Interviewer: This site on the YsxB-like protein sets hydrophobic side chains along a beta sheet among charges of both signs. How does an antibody Fv cover the greasy patches while satisfying their charged neighbours?

The target is: MIKICIETDGYKFIGYNIFGHANFAPKGKDIVCSAVSSIAQTAILGLNEILKKNIIFEQDISLGFLKVMINNPDKDSDLIIRTMALALERLEKIYPQNISVKYNKLN

The starting Fv is: VH: QVQLVQSGAEVKKPGASVKVSCKASGYISDDIFIHWVRQAPGQGLEWMGYIALYYNKAKYNEKFKGKATMTSDTSASTAYMELSSLRSDDTAVYYCARSEYDTGLLFKYWGQGTTVTVSS VL: DIVMTQSPSTLSASVGDRVTITCKASQSINKMLAWYQQKPGKAPKLLISIASKLQSGVPSRFSGSGSGTEFTLTISSLQPDDFATYFCQQKFQDPTTFGQGTKLEIK

Predicted complex (target, then binder):
Amino acid sequence: MIKICIETDGYKFIGYNIFGHANFAPKGKDIVCSAVSSIAQTAILGLNEILKKNIIFEQDISLGFLKVMINNPDKDSDLIIRTMALALERLEKIYPQNISVKYNKLN
Amino acid sequence: QVQLVQSGAEVKKPGASVKVSCKASGYISDDIFIHWVRQAPGQGLEWMGYIALYYNKAKYNEKFKGKATMTSDTSASTAYMELSSLRSDDTAVYYCARSEYDTGLLFKYWGQGTTVTVSS
Amino acid sequence: DIVMTQSPSTLSASVGDRVTITCKASQSINKMLAWYQQKPGKAPKLLISIASKLQSGVPSRFSGSGSGTEFTLTISSLQPDDFATYFCQQKFQDPTTFGQGTKLEIK
């Protein structure tokens, strides 16, 4: 199962964590893993390349681990993170045994 | 419920090595990270790295690469940290601490600590 | 690495006093700060996560505040059980780092 946790301070999205593998199909043929990866990487491009946000980024591909933190979140970074979250939630509805999305409110 | 039990105190001579264990029990999931934190006498806390317990995959604080080797026995739910080429300034209490993705990667559960004393 | 600086290093106080401990980060960590209590010979105990969220079983006389680079831990009415060393920790960026500690002593 891919476990996704979206971090918020109650006002802005401050980051997200992803852990694990979908176990939907063998490595290299897992469309669920590929879909989650594409959505998460698109969000990173929006934050880093378009908005030029300073993000803190940690990754371990063998664990399916990704951690992204946003130094100065604003309305534009919220737009990107909320769009990513909606896409992941839609995938969760289609693949409820392979994807879990939850929010960690910090206040 | 959730417990981390560490191996007992060790007295070593300079140049030796030591291997500290940390056995996890209670709630089990595949997203458990075991962190190692040292505390030299009268000093603060210093993060050394973690191991993903059920994947036997470690990440090190750069400061401790080459000094510490972190491994796990996934069938025994046990993390290990080996310290090599011990020096007197490696004398410290070494803690293991558990984190998971769904607790916000917090150090809620700690082992009791293992005192390693390096003396000639 | 993000440097966490605590003040004061040692604090002498009496039972019933209001006590405040500060922690400063070398760069913004948003609200990704935890507070720990450590008694001699014991492992640290998590008191507060995400700057202000009190952990289950921690007395309500403990409170935390702050965001960005400055954070405070407050004990509203000091009890005998509160004499200990207190550490802050940033969890925004690896390597996670701790403050040097504040020793709270009986006056």
């Amino acid at each position: 199962m891919i476990k996704i946790c979206i971090e918020t301070d109650g006002y802005k999205f401050i980051g997200y964590n992803i852990f694990g593998h979908a176990n939907f199909a063998p490595k290299g043929k897992d469309i669920v893993c590929s879909a989650v990866s594409s959505i998460a990487q698109t969000a990173i491009l929006g934050l880093n390349e378009i908005l030029k946000k300073n993000i803190i980024f940690e990754q371990d591909i063998s664990l399916g681990f990704l951690k992204v933190m946003i130094n100065n979140p604003d309305k534009d970074s919220d737009l990107i993170i909320r769009t990513m979250a909606l896409a992941l939630e839609r995938l969760e509805k289609i693949y409820p045994q392979n994807i879990s999305v939850k929010y960690n409110k910090l206040n | 419920q959730v417990q981390l039990v560490q191996s007992g105190a060790e007295v070593k001579k300079p140049g030796a090595s030591v291997k500290v264990s940390c056995k996890a029990s209670g709630y089990i999931s595949d997203d458990i990270f075991i962190h190692w934190v040292r505390q030299a006498p009268g000093q603060g806390l210093e993060w050394m790295g973690y191991i993903a317990l059920y994947y036997n995959k470690a990440k090190y604080n750069e400061k401790f690469k080459g000094k510490a080797t972190m491994t796990s026995d996934t069938s025994a739910s046990t993390a290990y940290m080996e310290l090599s080429s011990l020096r007197s300034d490696d004398t410290a209490v070494y803690y293991c601490a558990r984190s998971e993705y769904d607790t916000g990667l917090l150090f809620k559960y700690w082992g009791q600590g293992t005192t390693v004393t390096v003396s000639s | 690495d993000i440097v966490m600086t605590q003040s004061p290093s040692t604090l002498s106080a009496s039972v019933g006093d209001r006590v405040t401990i500060t922690c400063k980060a070398s760069q913004s960590i948003n609200k990704m700060l935890a507070w720990y209590q450590q008694k001699p010979g014991k492992a640290p105990k998590l008191l507060i996560s995400i700057a202000s969220k009190l952990q289950s079983g921690v007395p309500s006389r403990f409170s935390g505040s702050g965001s960005g680079t400055e954070f405070t831990l407050t004990i509203s009415s000091l009890q005998p059980d509160d004499f200990a060393t207190y550490f802050c920790q940033q969890k925004f960026q690896d390597p996670t780092t701790f403050g040097q500690g504040t020793k709270l002593e009986i006056k």

Designer: All structures and binding outcomes here are computed predictions, not measurements. Antibody residues carry HC or LC for heavy or light chain, and unprefixed residues are the target's. Numbering is sequential along each chain.

Interviewer: Take HC K59Q on the starting design.

Designer: HC K59 forms a salt bridge with target E58. The variant ranks lower, and its pose is uncertain. Glutamine is polar but neutral, so the lost charge pairing is the likely cost.

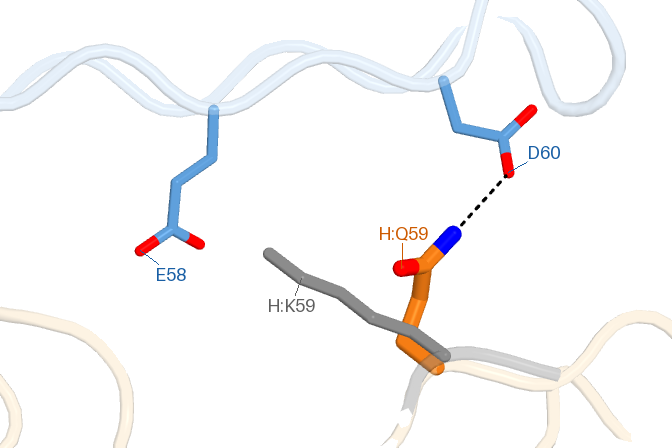
HC K59Q near target E58 and D60, with the old side chain gray, the new one orange and target residues blue. Throughout, dashed lines are the polar contacts of just the one model drawn; the discussion ignores those that don't recur across predictions.

Interviewer: What about LC N30L with LC I50D?

Designer: LC N30 rests against I14, and LC I50 against L106. The pair is predicted to impair binding severely, and the complex cannot be placed reliably. A carboxylate beside leucine may be costly, but either substitution could be responsible.

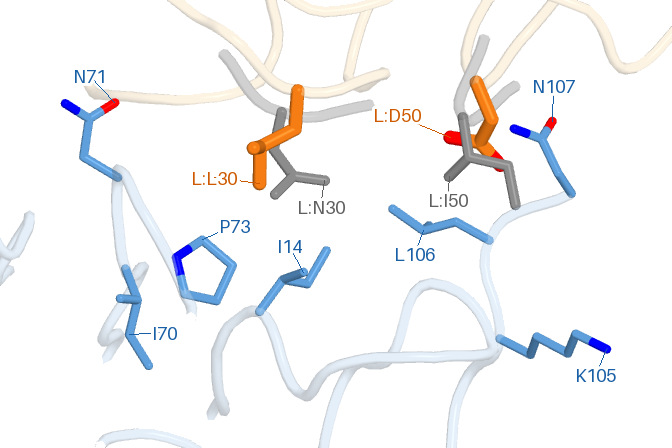
LC N30L and LC I50D with target I14, N71 and L106.

Interviewer: And HC F33H?

Designer: HC F33 lies against the aromatic pair F19 and F65. This ranks far lower than the start. There is no dependable pose, but a smaller, more polar ring probably suits that hydrophobic patch poorly.

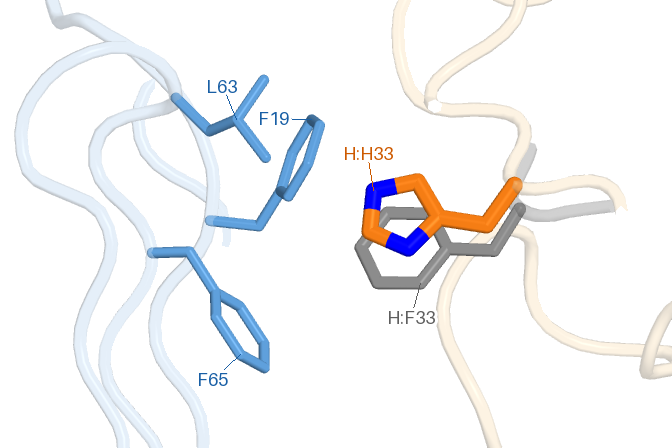
HC F33H, laid onto the starting pose, beside target F19, L63 and F65.

Interviewer: Suppose HC F33H comes with LC F92P.

Designer: HC F33 covers F19 and F65, while LC F92 spans I56, M69, I70 and N71. The variant ranks far lower, again with unresolved geometry. Histidine alone already brings a large drop, so proline's share is unknown.

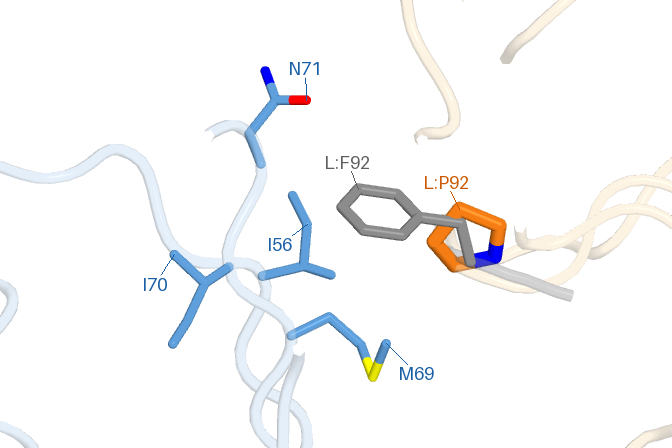
LC F92P, laid onto the starting pose, among target I56, M69, I70 and N71.

Interviewer: How does HC K57R fare?

Designer: HC K57 touches L63, on a target helix. The substitution is predicted to improve binding, and this becomes the current lead. Arginine keeps that contact and adds a salt bridge to D60 and a hydrogen bond to S62. In this setting, it probably helps by bringing positive charge within reach of D60.

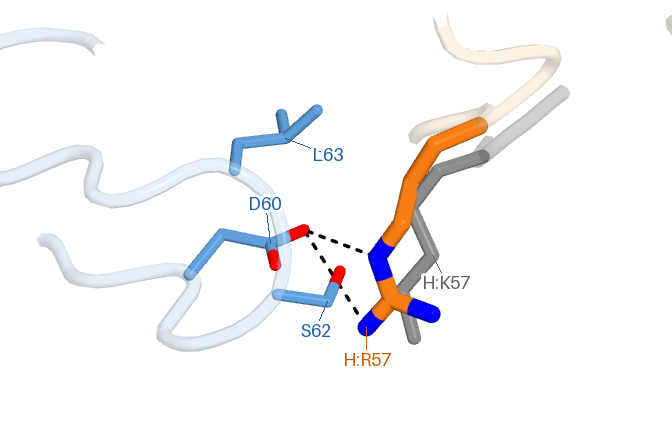
HC K57R beside target D60, S62 and L63.

Interviewer: What does LC M32F do?

Designer: LC M32, in CDR-L1, sits against I14 and M69. The variant ranks higher and is carried forward. Phenylalanine meets the same residues, perhaps covering them better with its flat, rigid ring. Elsewhere, HC Y50 gains a hydrogen bond to E58.

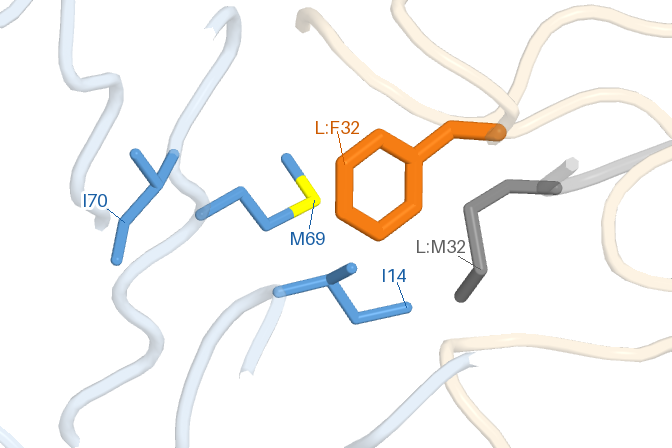
LC M32F with target I14, M69 and I70.

Interviewer: Consider HC G104P together with LC D94S.

Designer: HC G104, in CDR-H3, only grazes E7, and LC D94 holds a negative charge close to E58. Together they are predicted to improve binding, so both join the current lead. Proline settles against F65 and K67, while serine hardly meets E58. Added packing, a stiffer loop and relief of repulsion are all plausible, and the credit cannot be divided.

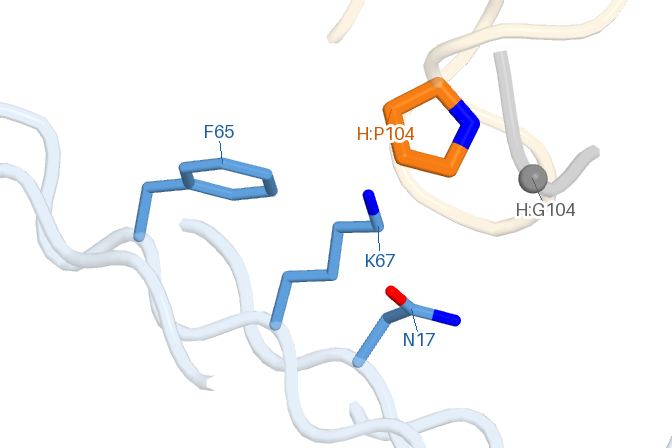
HC G104P near target N17, F65 and K67, with the old binder laid onto the new pose.

Interviewer: What happens with HC F33Y and HC D102M?

Designer: HC F33 contacts F19 and F65. HC D102 touches C5, forms a salt bridge with K102 and hydrogen-bonds to N17 through its backbone. This variant ranks far lower and has no trustworthy pose. Methionine cannot keep the salt bridge, and tyrosine's hydroxyl may crowd the aromatic patch; either could matter.

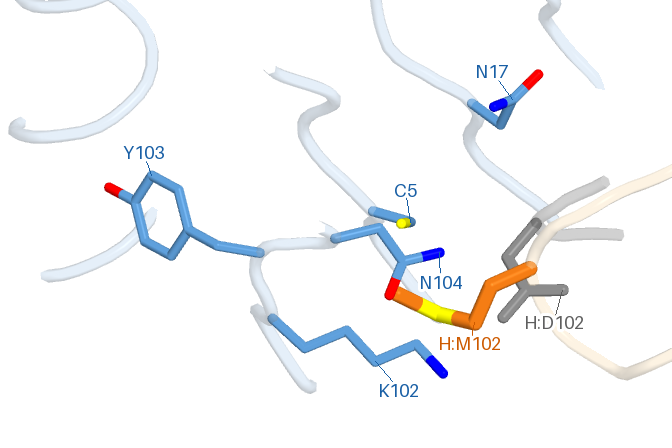
HC D102M, laid onto the earlier pose, near target C5, N17 and K102.

Interviewer: And HC A52V with LC N30G?

Designer: HC A52 touches L63, and LC N30 by now hydrogen-bonds to the backbone of I70 and N71. The pair ranks far higher and becomes the current lead. Valine reaches F19 as well as L63. Glycine keeps a backbone hydrogen bond to N71, LC S28 gains one, and LC K31 meets D9. Valine may fill a hydrophobic gap while glycine lets CDR-L1 settle, though neither is assessed alone.

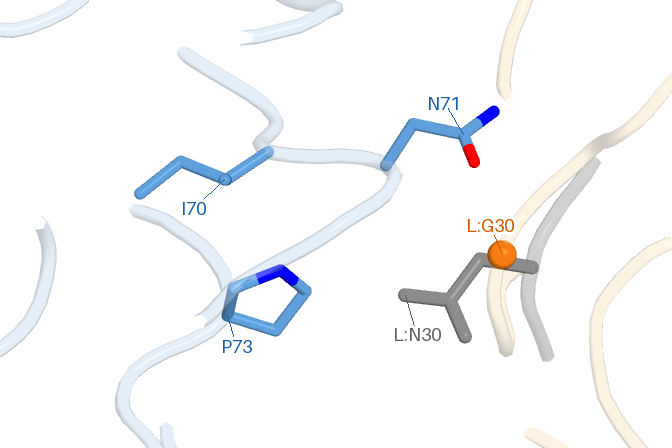
LC N30G beside target I70, N71 and P73.

Interviewer: How about HC Y101F with LC G30T?

Designer: HC Y101 lies across K3, I4, C5, N17 and F19, and LC G30 has its backbone bond to N71. The combination is predicted to impair binding greatly. Phenylalanine keeps most of that packing, while threonine touches N71 without the hydrogen bond. A disturbed CDR-L1 is possible, but this pair alone cannot assign the cause.

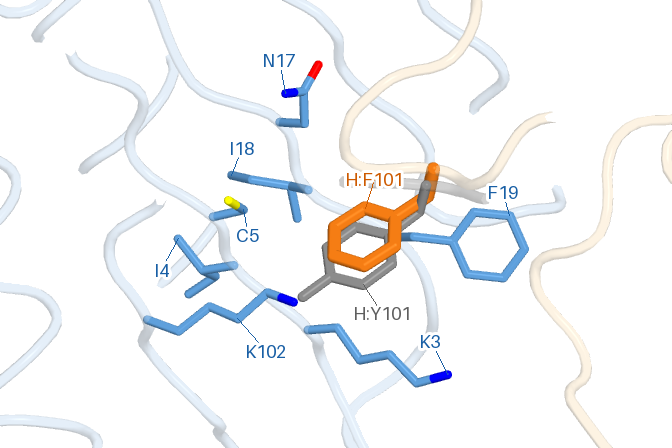
HC Y101F among target K3, I4, C5, N17 and F19.

Interviewer: What comes of LC F32P plus LC F92V?

Designer: LC F32 covers I14 and M69, and LC F92 covers I56, M69 and N71. The result ranks far lower. Proline loses I14, and valine packs only against I56, although its backbone bonds to K67. Removing both rings probably leaves this hydrophobic surface poorly covered.

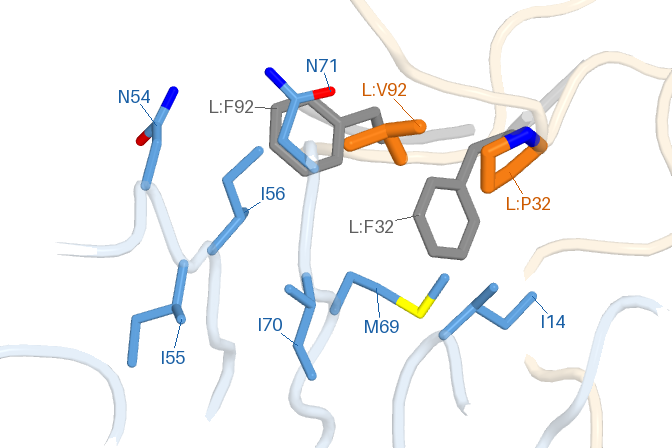
LC F32P and LC F92V with target I14, I56, M69 and N71.

Interviewer: And HC Y101F by itself?

Designer: HC Y101 spans the strand surface from K3 to F19. The ranking is essentially unchanged, and the current lead keeps tyrosine. Phenylalanine holds the same contacts and adds I18, so the hydroxyl looks dispensable. That points to LC G30T as the main liability in the earlier pair.

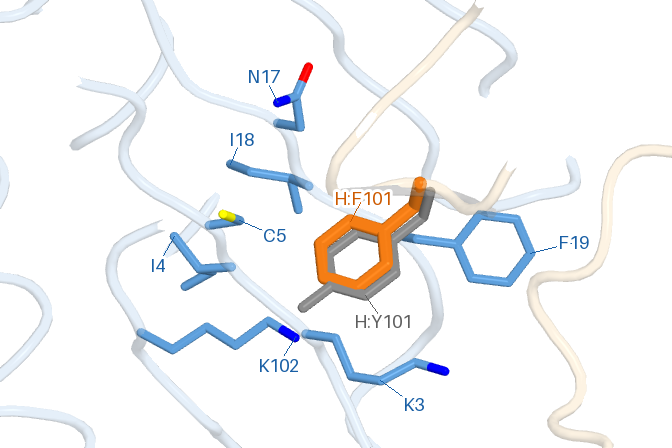
HC Y101F with target K3, C5, N17, I18 and F19.

Interviewer: Take HC D30F with LC S28N.

Designer: HC D30 forms a salt bridge with K3, and LC S28 hydrogen-bonds to N71. These substitutions are predicted to impair binding. Phenylalanine merely brushes F19, and asparagine keeps the backbone bond to N71 but not serine's side-chain bond. Polar interactions seem to be given up for little packing, with neither loss isolated.

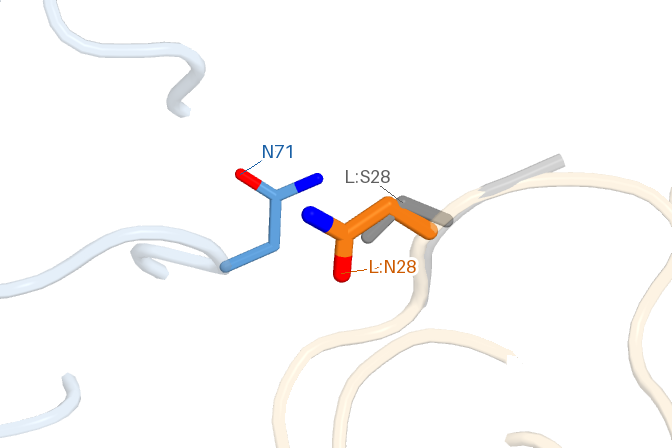
LC S28N beside target N71.

Interviewer: Where does LC F32W land?

Designer: LC F32 rests on I14 and M69. The variant ranks about level with the current lead and is not adopted. Tryptophan keeps both contacts, reaches E7 and hydrogen-bonds to the backbone of I70. Either aromatic appears to cover the patch, and the extra contacts bring no evident advantage.

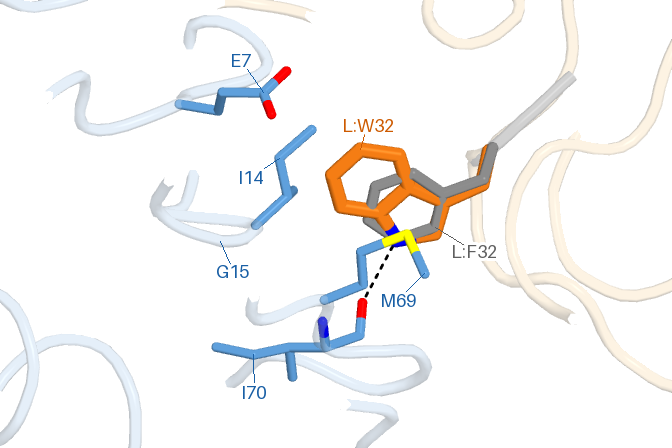
LC F32W with target E7, I14, M69 and I70.

Interviewer: And LC F92Y?

Designer: LC F92 sits over I56, M69 and N71. Predicted binding is about the same, so phenylalanine stays. Tyrosine preserves the packing and adds hydrogen bonding to N54, which may only repay the cost of taking those polar groups out of water.

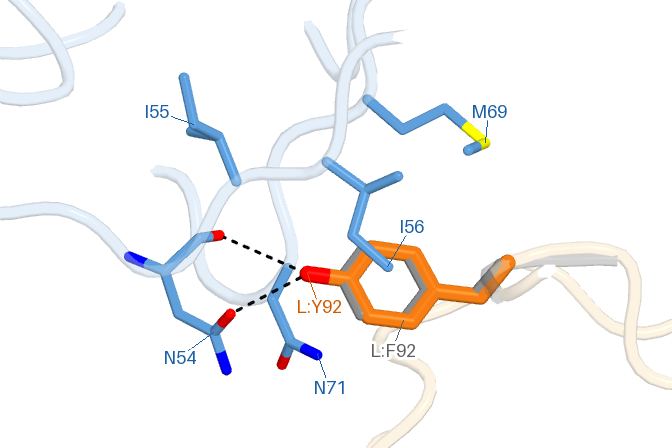
LC F92Y near target N54, I56, M69 and N71.

Interviewer: What about HC R57F with LC K31P?

Designer: HC R57 engages D60, S62 and L63, and LC K31 forms a salt bridge with D9. This ranks lower. Phenylalanine lies against D60 and L63 without polar bonds, and proline only skims I14, I70 and N71. Losing the salt bridges is a likely reason, though their shares are unknown.

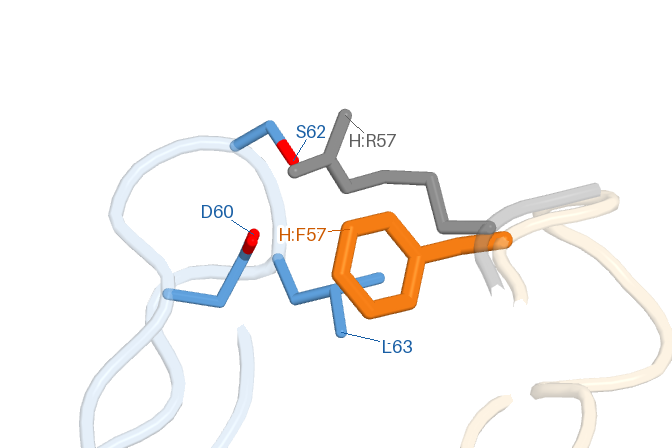
HC R57F beside target D60, S62 and L63.

Interviewer: Suppose LC G30R comes with LC F32L.

Designer: LC G30 bonds through its backbone to N71, and LC F32 covers I14 and M69. The pair is predicted to impair binding sharply. Arginine touches N71 and bonds to the backbone of I70, while leucine keeps M69 but trades I14 for L106. New contacts with N107 suggest a shifted interface, which could stem from the added bulk or the missing ring.

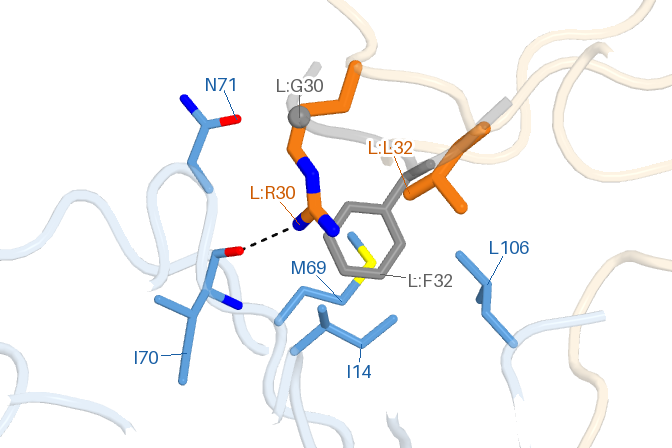
LC G30R and LC F32L with target I14, M69, I70, N71 and L106.

Interviewer: How does HC R57K compare?

Designer: HC R57 pairs with D60, hydrogen-bonds to S62 and touches L63. The variant ranks about the same, and arginine is retained. Lysine now makes the polar bonds to D60 and S62 that it lacks in the starting design. In this background, either positive side chain seems sufficient.

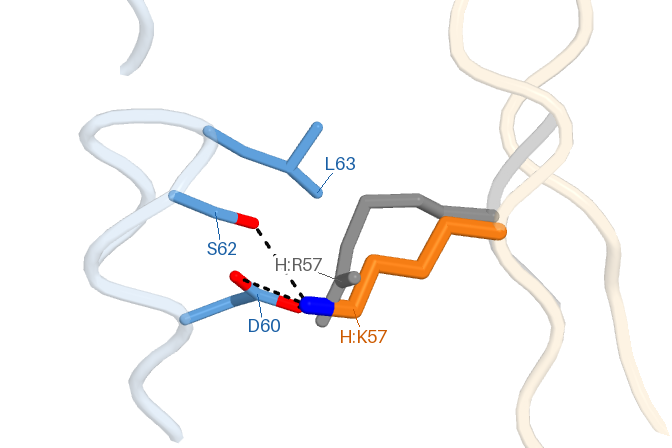
HC R57K beside target D60, S62 and L63.

Interviewer: Which design comes out best overall?

Designer: The current lead, carrying HC A52V, HC K57R, HC G104P, LC N30G, LC M32F and LC D94S. It ranks far higher than the start, and its interface is predicted with confidence.

Its sequence is: VH: QVQLVQSGAEVKKPGASVKVSCKASGYISDDIFIHWVRQAPGQGLEWMGYIVLYYNRAKYNEKFKGKATMTSDTSASTAYMELSSLRSDDTAVYYCARSEYDTPLLFKYWGQGTTVTVSS VL: DIVMTQSPSTLSASVGDRVTITCKASQSIGKFLAWYQQKPGKAPKLLISIASKLQSGVPSRFSGSGSGTEFTLTISSLQPDDFATYFCQQKFQSPTTFGQGTKLEIK

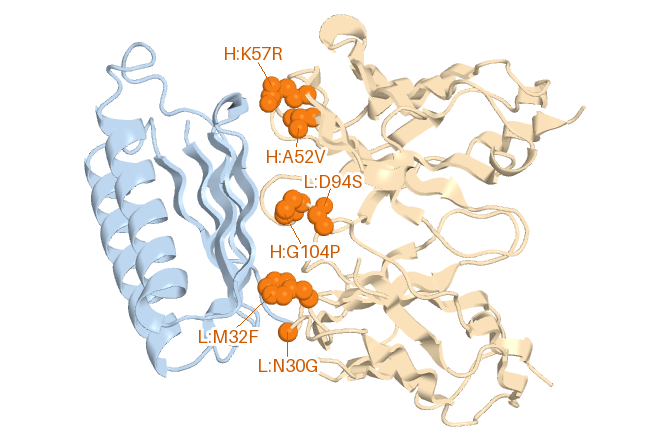
The whole final complex, with the target pale blue, the binder pale orange and side chains that differ from the start as orange spheres.

Interviewer: So what does this target want from a binder?

Designer: The predictions favor covering both hydrophobic patches. Around F19, L63 and F65, that means aromatics at HC 33, HC 55 and HC 101, with compact HC V52 and HC P104 alongside. Around I14, I56 and M69, it means aromatics at LC 32 and LC 92, where a larger ring or extra hydrogen bonds add little.

They also favor complementary charges at the rim: acids at HC 30 and HC 31 for K3 and at HC 102 for K102, and bases at HC 57 for D60, HC 59 for E58 and LC 31 for D9. Glycine at LC 30 appears to suit the approach to N71.

They disfavor histidine at HC 33 and neutralizing HC 59. Paired substitutions, which are less conclusive, also argue against bulk at LC 30, an acid at LC 94 beside E58, stripping the LC rings, and trading salt bridges for hydrophobic side chains.